Client: The target is a DUF1007 domain-containing protein from Rhodobacterales, possibly just one domain of it. Its sequence is: MLVILLIMPTDAAAHPHVFVDVKLRVSVDKDGAFEGVEVQWMYDDFYSLLLLTDMGLDPDGNGSLEDNELLLLDGFDLNWVEGFAGDTIATRNGKPVVLGPPQRNGIKVENGLVISTHFRSSSGMADGIIIKAFDPTFYTAYNLVGSVIVEGPCTAKVQNADLDAAYTMVEELLYAMPASKAEDDFPKVGEAFADTVSLSCVF

The starting design is a minibinder of 77 residues: MKVTVNGNEARSKVKSHRSEDGTYFLISFLVREDGKLRLGSVFFKAPPEDLDRVDLEAEFDEDGDLAKVTDVEFTPR

This is the structural model for those sequences.
């Protein structure tokens, strides 16, 4: 039966809080310039239900909203505080690639799941860009889903996260601190769970 | 697998990752407590056994979001 004293839950942590499936669509012009990335966030059904319930939308849980209700929801996740990177990080040769502020690009609810889309404009050479979707605090757990779509003369390669390493990192950091502190100051492990998208361009 | 939170049966999704000396669990849950929705997730490691149930004691903030896990009990199959 359960042996609680040997595996006491003082090592349990209340993270993540939100699960989001991410789809990415990269835009590159004919000359190989990085135009930007469209980011789709599909919120998990538990968070979607909580969000819609708190907003007084879809109280019957039938999985759809009227157009006027969608207007109330549109932009709910795009009022970012100063310094927030949008949980989407782009780099090239180890240096930051700047992504512009989010431009609304759709909101919908399908089968009770809230789906938000925004576009981040950018510039510079696309070849060699690395994109990762993650929340450093691991409050939101992102999961890159589907193929990364590329518009333009590039291809995307996805390297999946090393989950053995990621879970080991979380375990080691949590066991090194008191449980009460872990809830207030959860380790910055979110990147360890992120898949890596690499752009290769031939033009 | 069954999940309870503060004695209430919860809807849950379980992700697990087996390692050499145990299984990591990431369990997300949605529970109704006193008519109010509560949600959260917990990460913990357990021995490499299938679990029958997990019982959580937890504190939530005023928005219904998980603030703290105060106890985790699990029952092997």
């Amino acid at each position: 039966m359960l042996v609680i004293l040997l595996i006491m839950p003082t090592d349990a942590a209340a993270h993540p809080h939100v699960f989001v499936d991410v789809k990415l669509r990269v835009s590159v012009d004919k000359d190989g310039a990085f135009e930007g990335v469209e980011v789709q966030w599909m919120y998990d059904d538990f968070y979607s239900l909580l969000l819609l319930t708190d907003m007084g939308l879809d109280p019957d849980g039938n999985g759809s909203l009227e157009d006027n209700e969608l207007l109330l929801l549109d932009g709910f996740d795009l009022n970012w505080v100063e310094g927030f990177a949008g949980d989407t990080i782009a780099t090239r040769n180890g240096k930051p690639v700047v992504l512009g502020p989010p431009q609304r690009n759709g909101i919908k609810v399908e089968n009770g799941l809230v789906i938000s889309t925004h576009f981040r404009s950018s510039s510079g050479m696309a070849d060699g860009i690395i994109i990762k979707a993650f929340d450093p605090t691991f409050y939101t757990a992102y999961n890159l889903v589907g193929s990364v779509i590329v518009e333009g003369p590039c291809t995307a390669k996805v390297q999946n996260a090393d989950l053995d390493a990621a879970y080991t990192m979380v375990e080691e950091l949590l066991y090194a601190m008191p449980a009460s502190k872990a809830e207030d100051d959860f380790p910055k492990v979110g990147e360890a769970f992120a898949d890596t998208v690499s752009l290769s361009c031939v033009f | 697998m069954k999940v309870t939170v503060n004695g209430n049966e919860a809807r849950s999704k379980v992700k697990s990752h087996r390692s050499e000396d145990g299984t990591y669990f990431l369990i997300s849950f949605l529970v109704r407590e006193d008519g109010k929705l509560r949600l959260g997730s917990v990460f913990f490691k357990a021995p490499p056994e299938d679990l029958d149930r997990v019982d959580l004691e937890a504190e939530f903030d005023e928005d219904g979001d998980l603030a703290k896990v105060t106890d985790v009990e699990f029952t092997p199959r």

What is the site like?

Consultant: It includes an N-terminal loop leading to the target's Phe19, a helix carrying Asp45, Phe46, Tyr47 and Leu50, and a helical stretch around Tyr167 and Glu171. Aromatic and aliphatic surfaces sit beside acidic groups, and the binder meets them mostly with its strands. Every structure and binding effect here is a computer prediction, not a measurement.

Client: What does the first step, D52E, do?

Consultant: Predicted affinity is essentially unchanged. Neither Asp52 nor the longer Glu52, in the binder's fifth strand, keeps a steady contact with the target. Binder Val69 loses its contact with target Ala14 at no apparent cost. The start remains the working design.

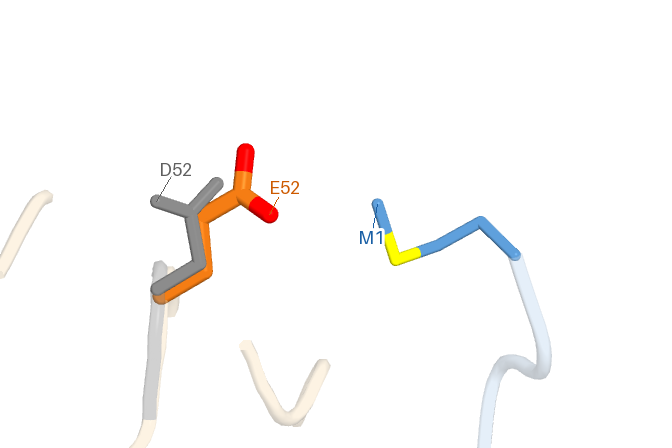
D52E is shown with target Met1, with the old side chain in gray, the new one in orange and the target in blue. Throughout, dashed lines are the polar contacts of just the one model drawn; the discussion ignores those that don't recur across predictions.

Client: How about H17I, L39A and D65S together?

Consultant: They are predicted to weaken binding greatly. Beforehand, binder His17 hydrogen-bonds to target Asp164 and rests against Leu163 and Tyr167. Binder Leu39 covers the target's Phe46, Tyr47 and Leu50, and binder Asp65 hydrogen-bonds to target Tyr139. Isoleucine cannot form a side-chain hydrogen bond, and alanine covers little surface, so both are plausible liabilities. However, the variant cannot be placed reliably, and no single mutation can be blamed. All three are dropped.

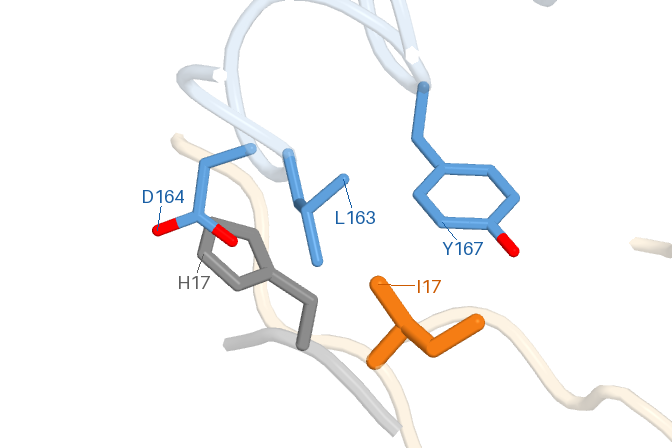
H17I is shown with target Leu163, Asp164 and Tyr167.

Client: What happens with F74V?

Consultant: It is predicted to strengthen binding. Phe74, in the binder's sixth strand, lies against target Ile7, whereas Val74 only grazes the target's Val3 and Ile4. These contacts do not explain the gain. Val74 enters the working design.

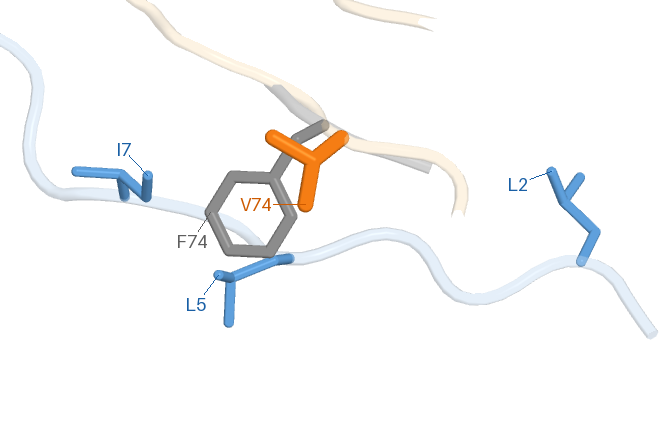
F74V appears with target Leu2, Leu5 and Ile7.

Client: And D65W, V74F and T75I?

Consultant: Predicted affinity decreases. In a binder loop, Trp65 trades the hydrogen bond to target Tyr139 for contact with Tyr47 and Leu50. The restored Phe74 merely brushes target Leu2, and Ile75 loses threonine's faint contact with target Val3. Undoing the previous step probably contributes, so this says little about tryptophan itself. The working design stays as it is.

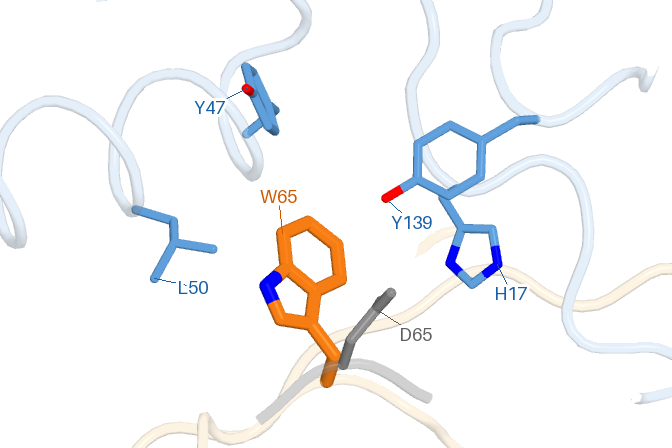
D65W is drawn with target His17, Tyr47, Leu50 and Tyr139.

Client: What comes of L26I?

Consultant: The variant is predicted to bind better. Leu26, in the binder's third strand, touches the target's Pro16 and Phe19. Ile26 keeps both and also reaches Tyr167. Isoleucine branches nearer the backbone, which generally suits strands and may help it span these rings. Binder Lys15 also gains contact with target Phe19, and binder Asp65 with target His17. The mutation is kept.

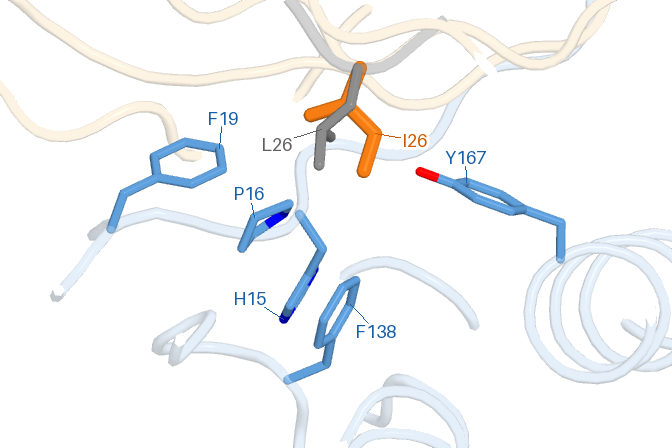
L26I is shown among target His15, Pro16, Phe19, Phe138 and Tyr167.

Client: How do K13L and F29V fare?

Consultant: The pair is predicted to weaken binding. Binder Lys13 forms a salt bridge with target Asp45 while lying against Phe46, and leucine retains only the nonpolar contact. Binder position 29 skims target Phe46 with either side chain. Elsewhere, binder Ser28 and Ser41 lose contact with target Phe19. The missing salt bridge is a likely cause, though the mutations are not separated. Neither is kept.

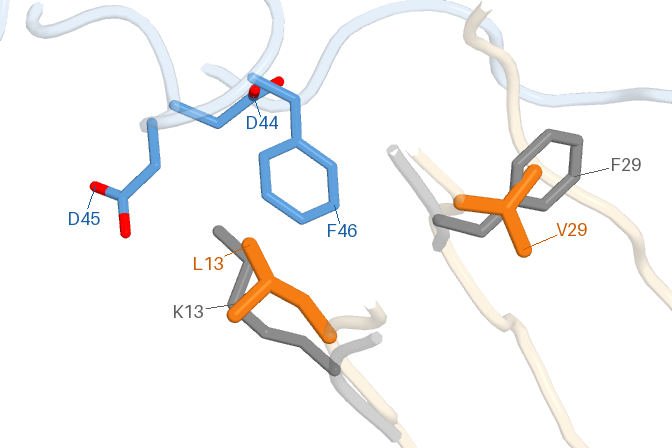
K13L and F29V appear with target Asp44, Asp45 and Phe46.

Client: What about S12W, L30F and V72N?

Consultant: Predicted affinity decreases sharply. In the working design, Leu30 sits against target Phe46, Ser12 hardly reaches that ring, and Val72 lightly touches the target's Met8, Pro9 and Ala12. Larger side chains might crowd the area around Phe46, but there is no trustworthy model of the new complex to confirm it. The set is discarded.

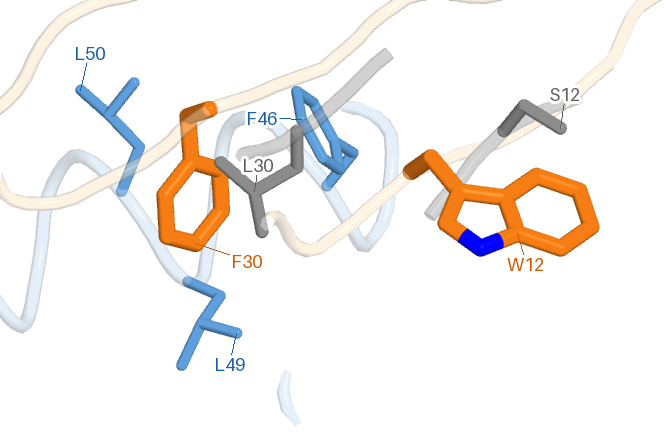
L30F and S12W are drawn with target Phe46, Leu49 and Leu50.

Client: What do K13N and F43E do?

Consultant: That variant is predicted to bind far worse. Phe43, in the binder's fourth strand, nestles against the target's Tyr167, Val170 and Leu174. Glu43 keeps the backbone hydrogen bond to target Ala13 but touches only Leu174 in that patch, where a charge is probably unwelcome. Binder Asn13 contacts target Phe19 and Phe46, but replaces the salt bridge to Asp45 with a hydrogen bond. Either mutation could matter, and both are dropped.

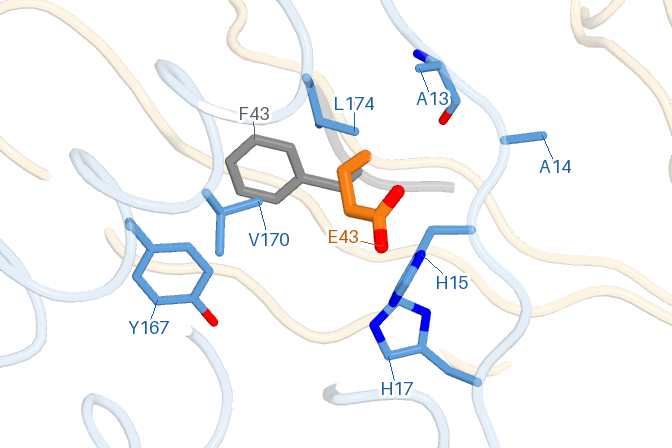
F43E is shown with target residues including Ala13, Tyr167, Val170 and Leu174.

Client: And Y24E by itself?

Consultant: It is predicted to weaken binding severely. Tyr24, in the binder's third strand, lies against the target's Tyr167 and Glu171 and hydrogen-bonds to the latter. Glu24 still touches Tyr167, but loses that bond and puts a negative charge beside Glu171. Repulsion probably adds to the loss, and binder His17 and Ile26 shed contacts too. Tyrosine stays.

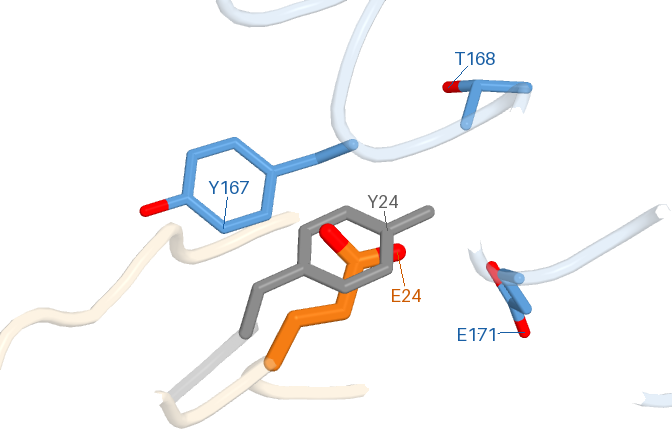
Y24E appears with target Tyr167, Thr168 and Glu171.

Client: What is the result of L30W?

Consultant: Predicted affinity decreases steeply. Leu30, also in the third strand, contacts target Phe46, while the tryptophan variant has no dependable bound arrangement. Since this mutation comes alone, it suggests limited room for a large ring, consistent with the step containing L30F. Leucine is retained.

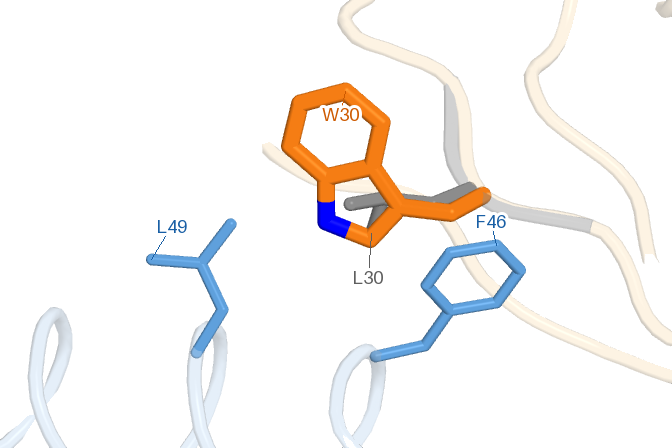
L30W, overlaid on the earlier design's pose, is shown with target Phe46 and Leu49.

Client: How about S12F, D65L and K68R?

Consultant: Together they are predicted to strengthen binding. Binder Asp65 hydrogen-bonds to the target's His17 and Tyr139, whereas Leu65 settles against Tyr47 and Leu50, and its neighbor Leu66 gains contact with target His17. Binder Phe12, like serine, only grazes target Phe46, and position 68 has no steady partner before or after. The added nonpolar packing may outweigh the losses, which include a salt bridge from binder Arg11 to target Asp45, but no variant isolates D65L. All three join the working design.

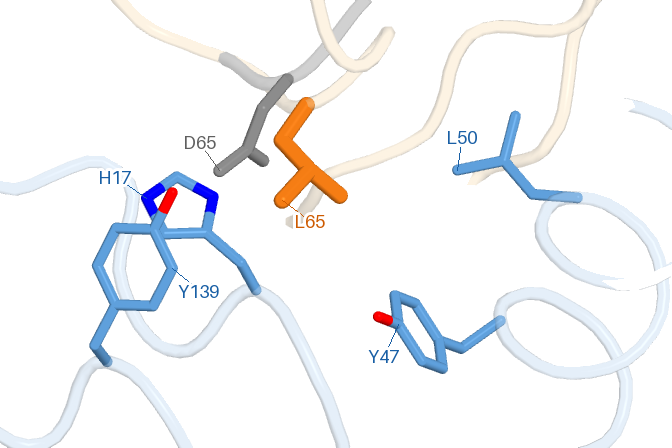
D65L is drawn with target His17, Tyr47, Leu50 and Tyr139.

Client: What follows from L30R with F43L?

Consultant: The design is predicted to bind much worse. Binder Arg30 keeps contact with target Phe46 and adds Leu49, but brings a charge to a nonpolar surface. Binder Leu43 has a backbone bond to target Ala13 and touches Val170, yet misses Tyr167 and Leu174, which phenylalanine reaches. Being hydrophobic may not be enough at position 43, although arginine could share the blame. Neither is adopted.

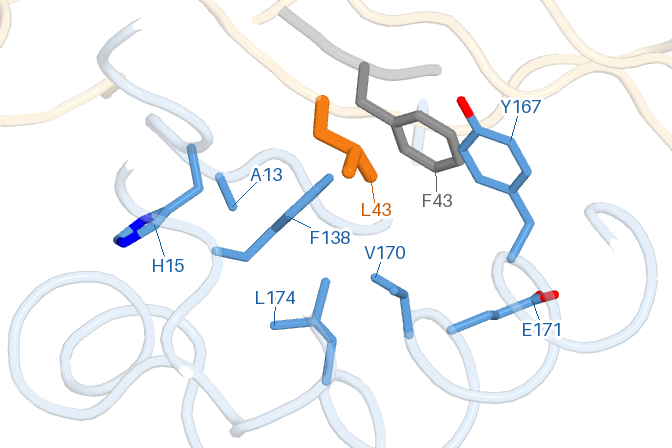
F43L is shown with target residues including Ala13, Tyr167, Val170 and Leu174.

Client: And the reversal R68K?

Consultant: Predicted affinity stays about level. Binder Arg68 has no steady contact, and Lys68 just brushes target Glu183. Contacts shift along the target's N-terminal loop without a net benefit. This suggests that K68R contributes little to the earlier gain. Arg68 remains.

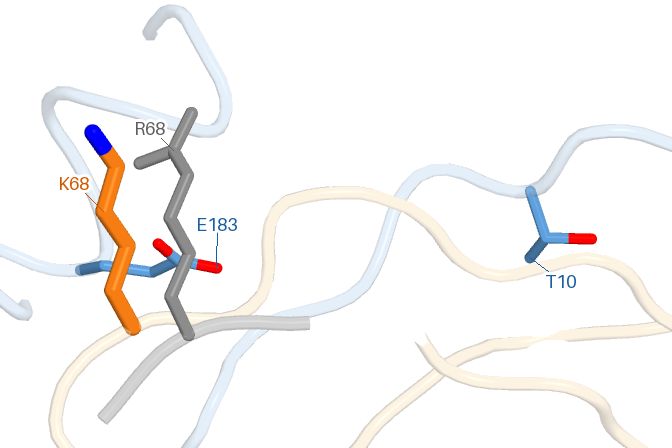
R68K appears with target Thr10 and Glu183.

Client: What do R18P and S28Q give?

Consultant: Predicted affinity increases. Ser28, in the binder's third strand, touches target Phe46. The longer Gln28 contacts both Phe19 and Phe46 and hydrogen-bonds to target Asp44. Binder position 18 scarcely meets target Asp164 either way. Farther off, binder Val72 gains a backbone hydrogen bond to target Thr10. Glutamine's reach and polar tip offer the clearest explanation, but proline may contribute. Both are carried forward.

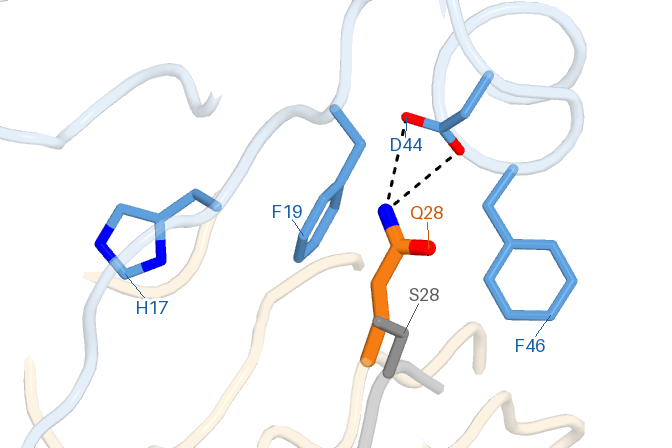
S28Q is drawn with target His17, Phe19, Asp44 and Phe46.

Client: How does F12Y compare?

Consultant: It is predicted to bind about equally well. Either ring, on the binder's second strand, makes only glancing contact with target Phe46. Backbone bonds to the target's Met8 and Thr10 disappear, while binder Gln28 gains a bond to the backbone of target His17. The working design keeps Phe12.

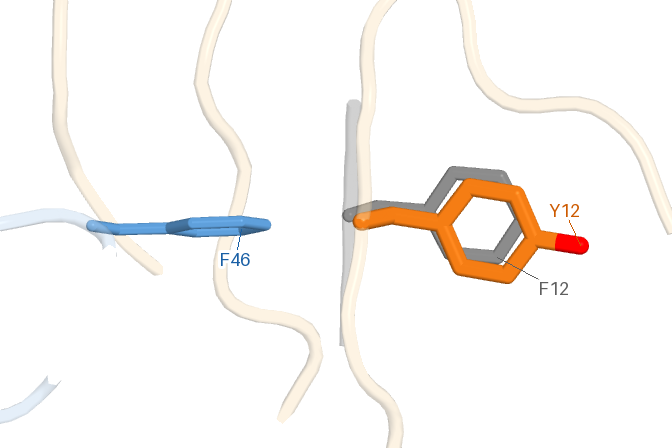
F12Y is shown with target Phe46.

Client: What about V72L?

Consultant: It is predicted to leave binding much the same. Binder Val72 has its backbone bond to target Thr10 and rests against Thr10 and Ala12, whereas Leu72 only skims the target's Leu5 and Leu6. Binder Phe44 also loses contact with this loop. The small effect suggests that the loop's exact arrangement matters little. Val72 stays.

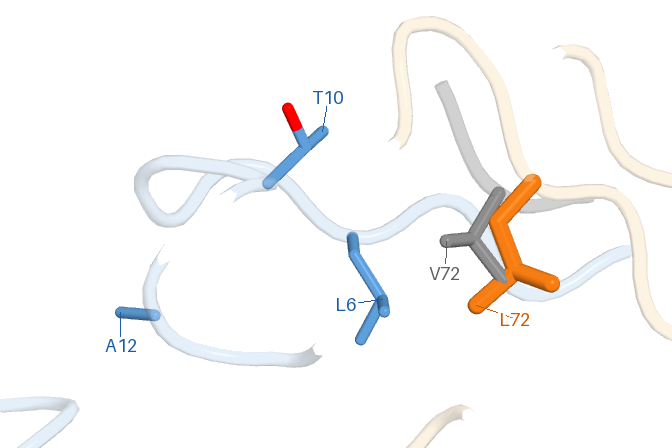
V72L appears with target Leu6, Thr10 and Ala12.

Client: And P76R?

Consultant: Predicted affinity holds roughly steady. Binder Pro76 lightly touches the target's Leu5, Leu6 and Met8, while Arg76 forms a backbone hydrogen bond with Leu6. That bond, near the ends of both chains, brings no evident advantage, so Pro76 remains.

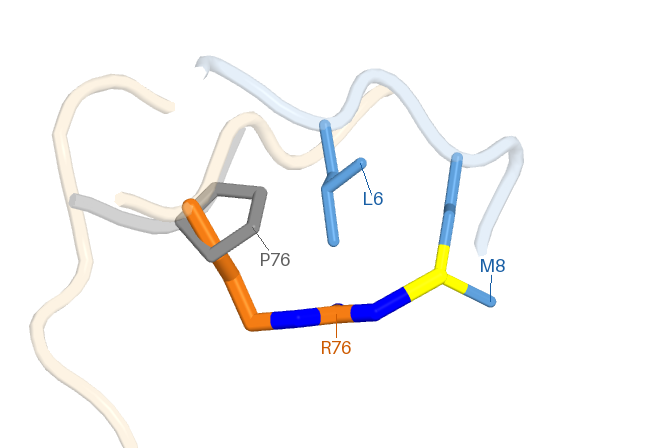
P76R is drawn with target Leu6 and Met8.

Client: Which design is best overall?

Consultant: It is the one carrying S12F, R18P, L26I, S28Q, D65L, K68R and F74V. It is predicted to bind far better than the start, with a confidently modelled interface. Its sequence is: MKVTVNGNEARFKVKSHPSEDGTYFIIQFLVREDGKLRLGSVFFKAPPEDLDRVDLEAEFDEDGLLARVTDVEVTPR

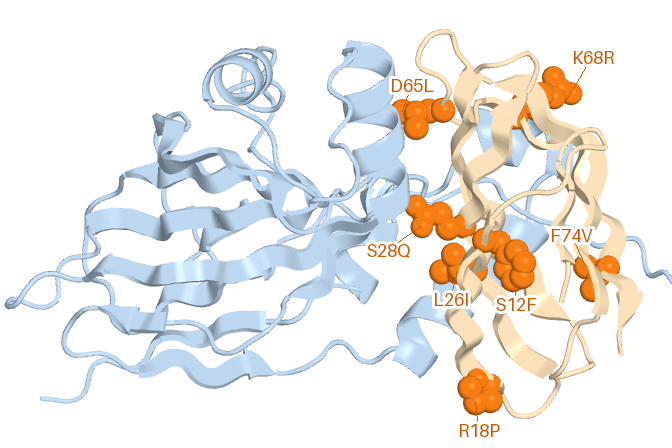
The whole final complex is shown with the target in pale blue, the binder in pale orange and the side chains that differ from the start as orange spheres.

Client: What does this target want from a binder?

Consultant: The predictions favor well-fitted nonpolar side chains, with polar partners for the target's acids. Around target Tyr167, they favor aromatic residues: binder Phe43 spans the hydrophobic patch, and binder Tyr24 hydrogen-bonds to target Glu171. Binder Ile26 links the target's Pro16, Phe19 and Tyr167. On the helix bearing target Phe46 and Leu50, the best model has leucines at binder positions 30, 37, 39 and 65.

For the acids, it pairs binder Lys13 with target Asp44 and Asp45, binder Gln28 with Asp44, binder His17 with Asp164, and binder Lys45 with Glu171. Single mutations support the binder's Tyr24, Ile26, Leu30 and Val74, while the other choices rest on combined mutations or contacts alone.

The predictions argue against an acid at binder position 24 or a bulky ring at 30. Less directly, they disfavor a charge at 30, a smaller or charged residue at 43, and losing the positive charge at 13. The single swaps at 12, 52, 68, 72 and 76 change predicted affinity little, so the contacts around the target's Phe19, Phe46 and Tyr167 deserve priority.